User: The target is a methyltransferase from Actinomycetota.

Target sequence: MHALRNIHAALVPGGLLVDTQPIGPQPRVRGAGRELGTIDMHEWIETIHAVDKRVVETIAARLFQQTDERTLVIRDTFDDGPQCLETIGTWRGTRVPQPLADRLAATRDQVTVDQQVRLRLLRRGPASA

Starting antibody Fv, numbered sequentially along each chain: VH: EVQLQESGPSLVKPSQTLSLTCSVTGDSVSRFAWSWIRKFPGNKLEYMGYILQNGGTNYHPSLKSRISITRDTSKNQYYLQLNSVTTEDTATYYCARRRAQYWGQGTSVTVSS VL: DIVLTQSPATLSVTPGDSVSLSCRASQSVSDFLHWYQQKSHESPRLLIKYTSRLESGIPSRFSGSGSGTDFTLSINSVETEDFGMYFCQQSFRKPFTFGGGTKLEIK

Here is the predicted structure of the unmutated complex.
């Protein structure tokens, strides 16, 4: 709640907050023209659930109004499997299943990771926190 | 077509900070990993470090205390900052994609009093 | 750090000769060994990635071989445009490192 109240206070009246978060529990990983496996982001999804509860609270308190929500797939691109492993190993709430890690370690071609991302538009409301 | 272009000073005094910019066209800075590589007099190449898609960095251990690689995704640029330079930092500096399939033209930097 | 030792330091040849350039790693780099060419006043150009994979646009007279610690760049029938510096580079273990280079020059 504190972070959202701080953002509310910092925005001009009628200001817009753009919220984007990965929401897919199993991002798809492809390399060398084939499916290599999926990443496990279920722990991250549980974290987002707590954040979403806080957002709902701010809407009920009229601090924000959600004016739009869209789901889209974004593609992260990596030069090879080891780069992909290094990068996704820094992702919060993310686990790489061992079979996928092994396939990535052996992959010399370009790798893509497709993530389901939610974009929300939150307009600053008139209410005081 | 991906293009990279270095810019910055050609002369820096000892103990100062070297600051270089790499301008990228044809790809997004946020979608790939990008590196700085330098070539010393005598044709010695050093892989200085890189910045990952999520902004994480990796630096050569000998530079770790004085190097910073950052980026500005809105300008599609990434940067090198090298603190406390000495004459031993005189080199041609290149920006490149991490796997080095795309290189900038290089910028010559002399560290001299 | 993994040290890459290139030999010979200089290789003098006549156009049309076939040559091999050596790169030896101080410890295994698996197949994460790449080759670059740098001509005077130019940026390095990637020739071979992952030991033997020819980069797009590179003439087929270039080839790479080896594994682990011993790697070779071969040029079949050297052309006048091939003279310059050649560097190997490993991306197996951080920090990534380059060899000292081999100068290919006209005899």
């Amino acid at each position: 709640m504190h972070a959202l109240r701080n953002i509310h206070a910092a925005l001009v009246p009628g200001g817009l907050l753009v919220d984007t978060q990965p929401i897919g529990p199993q991002p798809r990983v492809r390399g060398a023209g084939r499916e290599l496996g999926t990443i496990d982001m279920h722990e991250w999804i549980e974290t987002i659930h707590a954040v979403d509860k806080r957002v709902v609270e701010t809407i009920a308190a009229r601090l924000f109004q959600q004016t739009d929500e869209r789901t889209l797939v974004i593609r992260d691109t990596f030069d090879d499997g080891p780069q992909c492993l290094e990068t996704i190993g820094t992702w919060r709430g993310t686990r790489v299943p061992q079979p996928l890690a092994d396939r990535l370690a052996a992959t010399r071609d370009q790798v893509t990771v497709d993530q389901q991302v939610r974009l929300r538009l939150l307009r600053r409301g008139p209410a005081s926190a | 077509e991906v293009q990279l272009q270095e810019s910055g000073p050609s002369l820096v005094k000892p103990s100062q900070t070297l600051s270089l910019t790499c301008s990228v066209t044809g790809d997004s800075v946020s979608r790939f990993a990008w590196s700085w590589i330098r070539k010393f007099p005598g044709n010695k190449l050093e892989y200085m470090g890189y910045i990952l898609q999520n902004g994480g960095t990796n630096y050569h251990p000998s530079l770790k205390s004085r190097i910073s690689i950052t980026r500005d995704t809105s300008k599609n640029q990434y940067y090198l900052q090298l603190n406390s330079v000495t004459t031993e930092d005189t080199a041609t500096y290149y920006c490149a994609r991490r796997r080095a399939q795309y290189w900038g033209q290089g910028t010559s930097v002399t560290v001299s009093s | 750090d993994i040290v890459l030792t290139q030999s010979p330091a200089t290789l003098s040849v006549t156009p049309g000769d076939s040559v091999s350039l050596s790169c030896r790693a101080s410890q295994s780099v698996s197949d994460f060994l790449h080759w670059y060419q740098q001509k005077s006043h130019e940026s390095p150009r990637l020739l071979i990635k992952y030991t033997s994979r020819l980069e797009s646009g590179i003439p087929s007279r270039f080839s790479g071989s080896g594994s682990g610690t011993d790697f070779t760049l071969s040029i079949n029938s050297v052309e006048t445009e091939d003279f310059g510096m050649y560097f190997c580079q490993q991306s197996f273990r951080k920090p990534f490192t380059f060899g000292g280079g081999t100068k290919l020059e006209i005899k």

Model: All structures and binding changes here are a model's predictions, not experimental observations.

User: What does heavy Q53N do in the first round?

Model: Heavy Gln53, in CDR-H2, hydrogen-bonds to the backbone of target Thr77 and rests against Phe78. The replacement gives a predicted gain and is kept. Asn53 only grazes target Asp76, Thr77, Phe78 and Thr87, but heavy Phe32 now meets target Phe78, so the shorter side chain may let its neighbours settle.

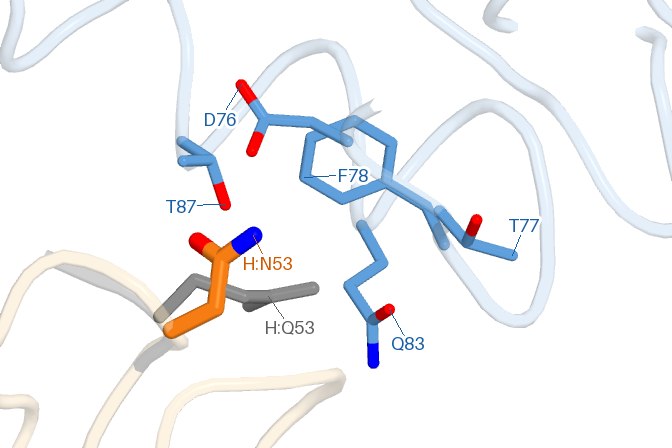
Heavy Q53N near target Asp76, Thr77, Phe78 and Thr87, with the old side chain gray, the new one orange and target residues blue. Throughout, dashed lines are the polar contacts of just the one model drawn; the text follows the consensus of the predictions, so the two can differ.

User: And heavy Y50R + light Y50M?

Model: Heavy Tyr50 in CDR-H2 hydrogen-bonds to target Glu86, while light Tyr50 in CDR-L2 hydrogen-bonds to target Asp80 and lies against Arg108. The pair brings a large predicted loss and is dropped. No reliable placement emerges, so neither replacement can be singled out.

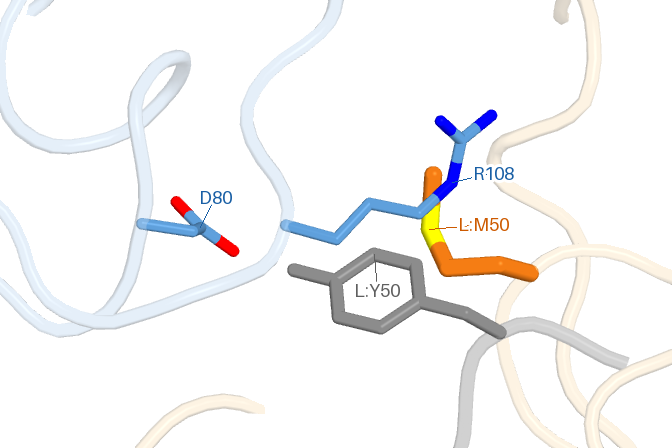
Light Y50M with target Asp80 and Arg108.

User: What about heavy G56V?

Model: Heavy Gly56 in CDR-H2 has no lasting contact with the target. The variant is predicted to bind more tightly and becomes the best design so far. Valine reaches Thr90 on a target helix, probably adding nonpolar contact that glycine cannot offer.

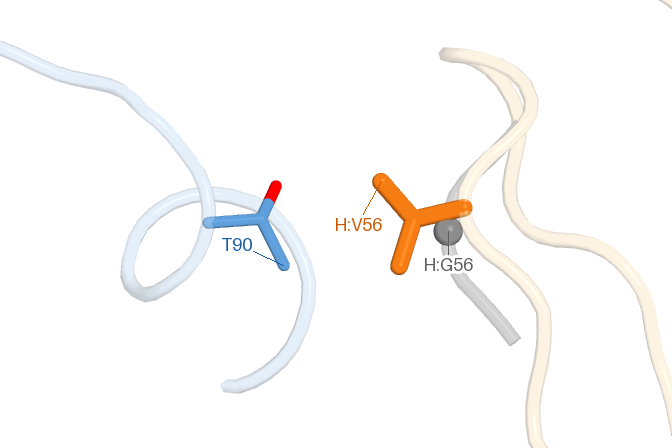
Heavy G56V with target Thr90.

User: How does light Y50E fare?

Model: Light Tyr50 bridges target Asp80 and Arg108. With glutamate, the design is predicted to bind more weakly, so tyrosine stays. Glu50 still touches target Arg108, but it puts a negative charge beside Asp80, likely trading a hydrogen bond for repulsion.

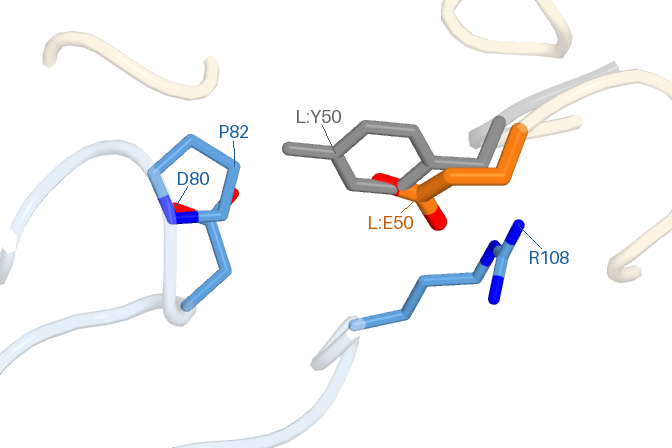
Light Y50E with target Asp80, Pro82 and Arg108.

User: What happens with heavy F32I?

Model: Heavy Phe32 in CDR-H1 covers target Thr77, Phe78 and Asp79, with a backbone hydrogen bond to Thr77. The result is a predicted loss, and the replacement is discarded. Isoleucine retains target Thr77 and Phe78 but loses Asp79 and the backbone bond, suggesting that the flat ring fits this strand better.

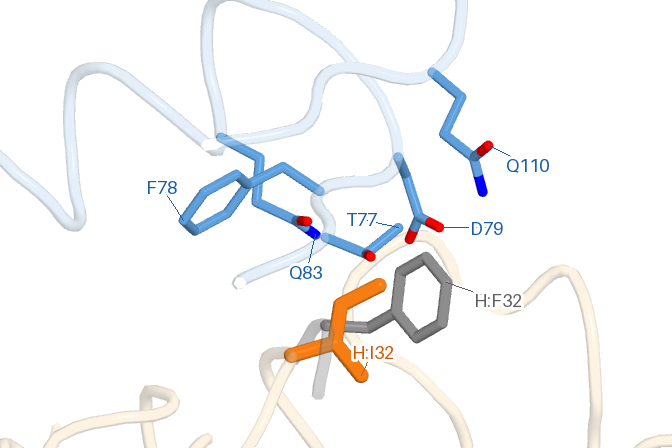
Heavy F32I with target Thr77, Phe78 and Asp79.

User: And heavy N53E + light F32Y?

Model: Heavy Asn53 sits loosely near target Asp76, and light Phe32 in CDR-L1 leans on target Pro82 and Arg108. Predicted binding falls sharply, so neither is kept. The modelled complex is too uncertain for contacts to explain why.

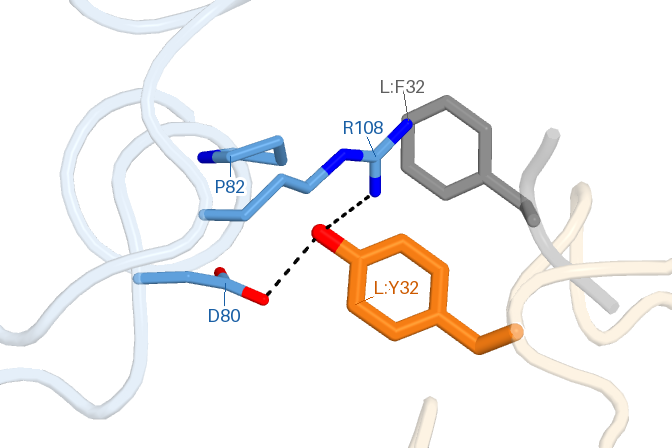
Light F32Y with target Asp80, Pro82 and Arg108.

User: What about heavy N53V + light D31L?

Model: Heavy Asn53 has only glancing contacts, while light Asp31 in CDR-L1 forms a salt bridge with target Arg108. A large predicted loss rules the pair out. There is no dependable binding geometry; leucine cannot make that salt bridge, but valine may also contribute.

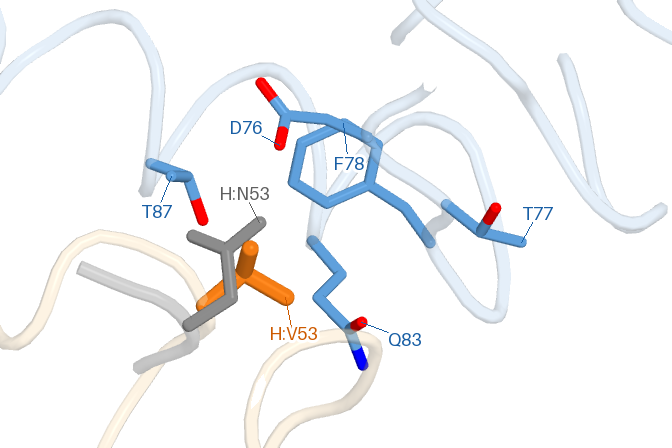
Heavy N53V, laid onto the earlier design's pose, near target Asp76, Thr77, Phe78 and Thr87.

User: The next round is heavy N54S + heavy R98G.

Model: Heavy Asn54 in CDR-H2 hydrogen-bonds to target Thr90, and heavy Arg98 in CDR-H3 forms a salt bridge with target Glu86. This variant is predicted to bind more tightly, and both replacements carry forward. Ser54 preserves the hydrogen bond, while Gly98 gives up the salt bridge, and heavy Arg99 and Gln101 lose contacts with target Asp79. However, heavy Asn53 now hydrogen-bonds to target Asp76 and nestles against Thr87. Smaller side chains may let CDR-H2 seat better, though the credit cannot be divided.

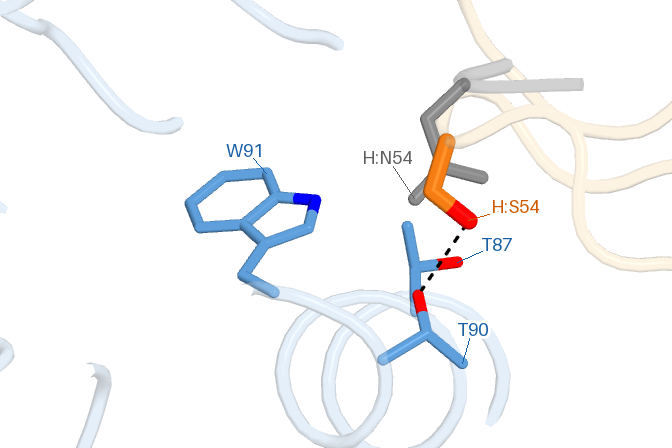
Heavy N54S with target Thr87, Thr90 and Trp91.

User: What does light D31K + light Y50F do?

Model: Light Asp31 pairs with target Arg108, and light Tyr50 hydrogen-bonds to target Asp80. The design is predicted to bind far more weakly and is set aside. No trustworthy complex emerges. Lysine could repel target Arg108 and phenylalanine lacks the bonding hydroxyl, so either may be responsible.

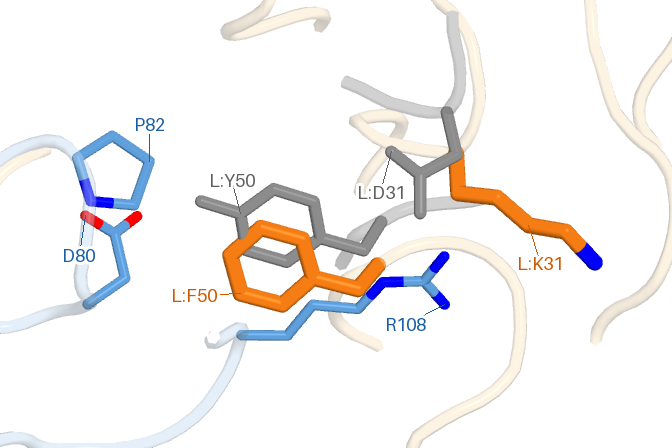
Light D31K and light Y50F with target Asp80, Pro82 and Arg108.

User: And heavy Q101S + light F32H?

Model: Heavy Gln101 in CDR-H3 now only brushes target Asp79, while light Phe32 contacts target Pro82 and Arg108. A predicted gain makes this the best design so far. Ser101 hydrogen-bonds to target Asp79, and His32 touches its partners only faintly. The restored bond plausibly helps, but neither replacement is tested alone.

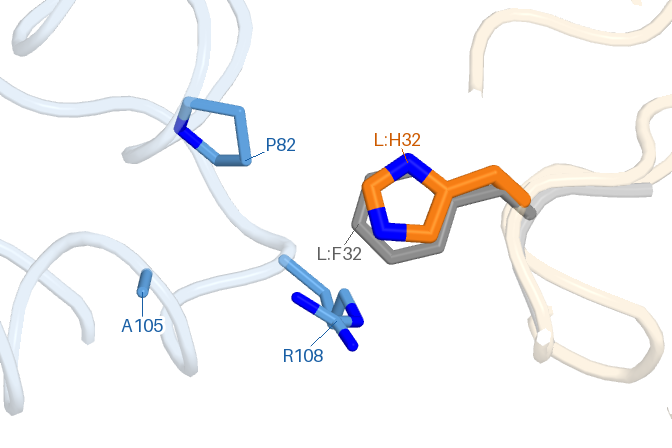
Light F32H with target Pro82, Ala105 and Arg108.

User: What about heavy A33S?

Model: Heavy Ala33 in CDR-H1 just reaches target Gln83. Predicted binding is about the same, so alanine stays. Serine hydrogen-bonds to that glutamine, while heavy Arg99 switches its salt bridge from target Asp80 to Glu86. The new bond may merely replace one with water.

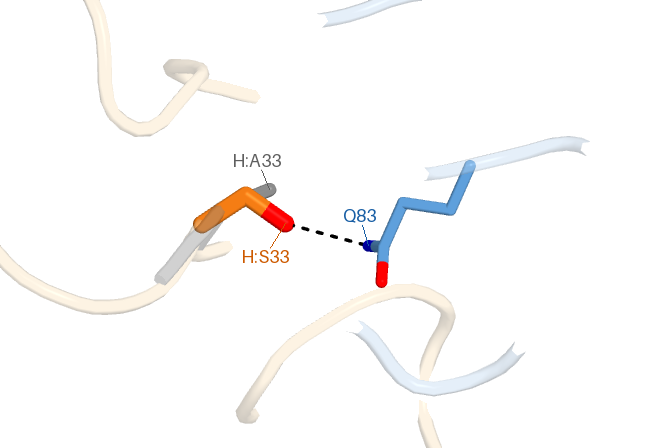
Heavy A33S with target Gln83.

User: And heavy S30A?

Model: Heavy Ser30 in CDR-H1 skims target Asp76. The prediction is essentially unchanged, and serine remains. Alanine makes the same marginal contact, so the hydroxyl appears to contribute little.

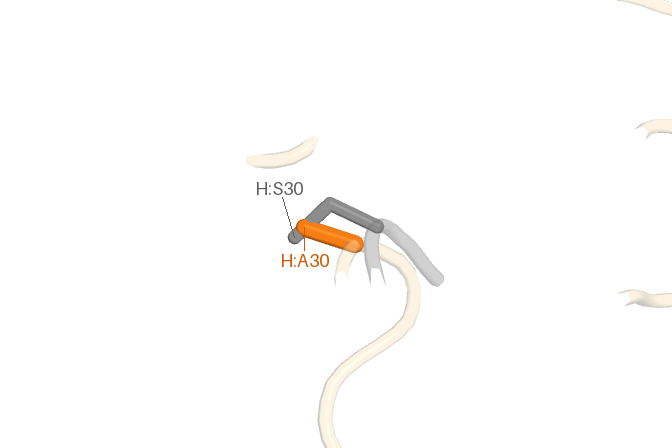
Heavy S30A, with no target residue close enough to be drawn.

User: How does heavy R31L compare?

Model: Heavy Arg31 in CDR-H1 lies against target Ile74, and its backbone hydrogen-bonds to that of target Thr77. Predicted binding holds level, and the replacement is not adopted. Leucine keeps both interactions and also touches target Arg75, suggesting that the charge is dispensable.

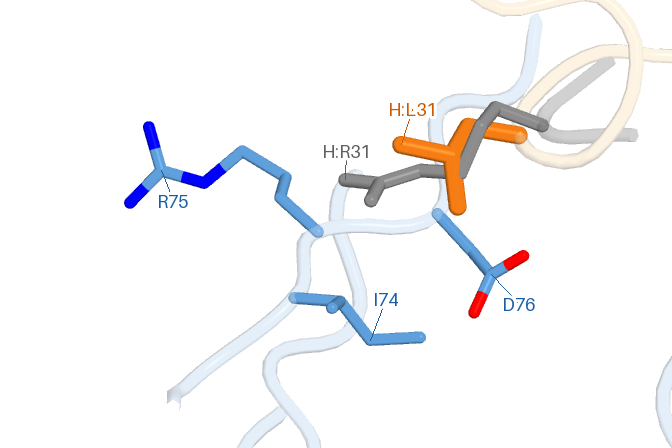
Heavy R31L with target Ile74, Arg75 and Asp76.

User: What happens with heavy Y50F?

Model: Heavy Tyr50 both presses against and hydrogen-bonds to target Glu86. There is no appreciable predicted change, so tyrosine is retained. Phenylalanine keeps the ring contact without the bond, which implies that the hydroxyl adds little here.

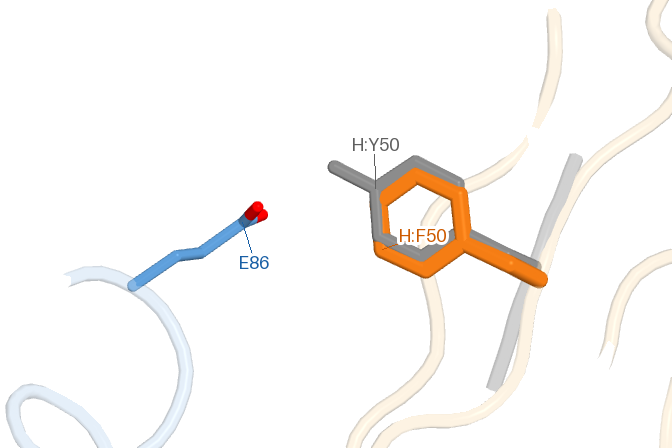
Heavy Y50F with target Glu86.

User: And heavy N53E + heavy S54Y?

Model: Heavy Asn53 hydrogen-bonds to target Asp76, and heavy Ser54 to target Thr90. The predicted loss is large, and both are rejected. Glu53 brings its negative charge close to target Asp76, while Tyr54 loses the Thr90 bond and only grazes Trp91. Contacts also shift in CDR-H1 and CDR-H3. Repulsion would fit both rounds containing Glu53, although each includes another replacement.

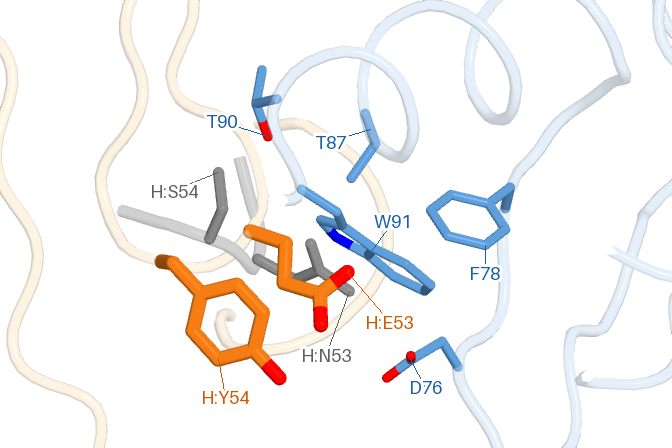
Heavy N53E and heavy S54Y with target Asp76, Thr87, Thr90 and Trp91.

User: What about heavy L52N + heavy N53M?

Model: In CDR-H2, heavy Leu52 rests on target Glu86, and heavy Asn53 contacts target Asp76 and Thr87. The variant is predicted to bind more weakly and is not kept. Asn52 scarcely reaches target Thr87, and Met53 touches target Phe78 and Thr87 without the Asp76 bond. Heavy Ser54 and Val56 both leave target Thr90, with Ser54 bonding to Trp91 instead, so the pair seems to unseat the loop.

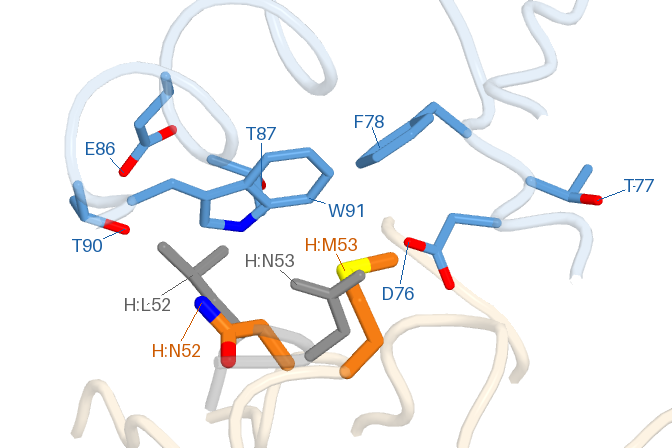
Heavy L52N and heavy N53M with target Asp76, Phe78, Glu86, Thr87, Thr90 and Trp91.

User: Which design is best overall?

Model: It carries heavy Q53N + N54S + G56V + R98G + Q101S and light F32H. It is predicted to bind far more tightly than the start, with moderate confidence in the modelled interface.

Final sequence: VH: EVQLQESGPSLVKPSQTLSLTCSVTGDSVSRFAWSWIRKFPGNKLEYMGYILNSGVTNYHPSLKSRISITRDTSKNQYYLQLNSVTTEDTATYYCARGRASYWGQGTSVTVSS VL: DIVLTQSPATLSVTPGDSVSLSCRASQSVSDHLHWYQQKSHESPRLLIKYTSRLESGIPSRFSGSGSGTDFTLSINSVETEDFGMYFCQQSFRKPFTFGGGTKLEIK

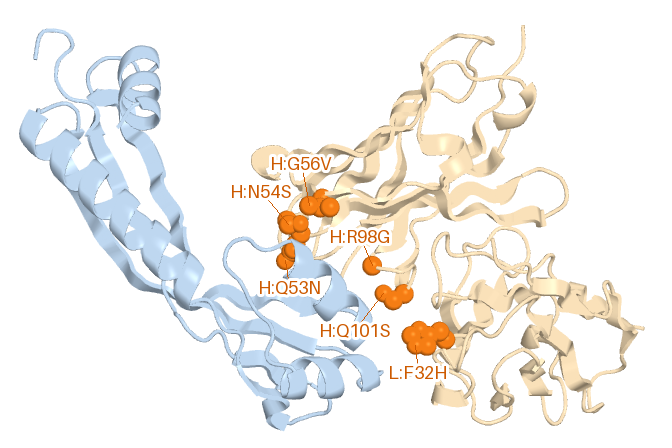
The whole final complex, with the target pale blue, the binder pale orange and side chains that differ from the start as orange spheres.

User: What does this target want from a binder?

Model: The predictions favor compact side chains in CDR-H2: heavy Asn53 bonding to target Asp76, with polar heavy Ser54 and nonpolar heavy Val56 at target Thr90. Along the target strand, they favor aromatic heavy Phe32 and retain a backbone bond from heavy position 31 to target Thr77. Heavy Leu52, a ring at heavy position 50 and light Lys94 surround target Glu86.

The target's acidic Asp79 and Asp80 suit hydrogen-bond donors and positive charge, supplied by heavy Ser101, heavy Arg99 and light Tyr50. Target Arg108 pairs with acidic light Asp31, and target Asp109 with basic light Arg53.

The predictions disfavor glutamate beside target Asp80, and probably beside Asp76, as well as isoleucine at heavy position 32. Replacing light Asp31 or enlarging heavy positions 53 and 54 looks risky, though that evidence comes mostly from paired replacements. Heavy positions 30, 31 and 33 tolerate the replacements tried, and an extra contact there brings no predicted gain.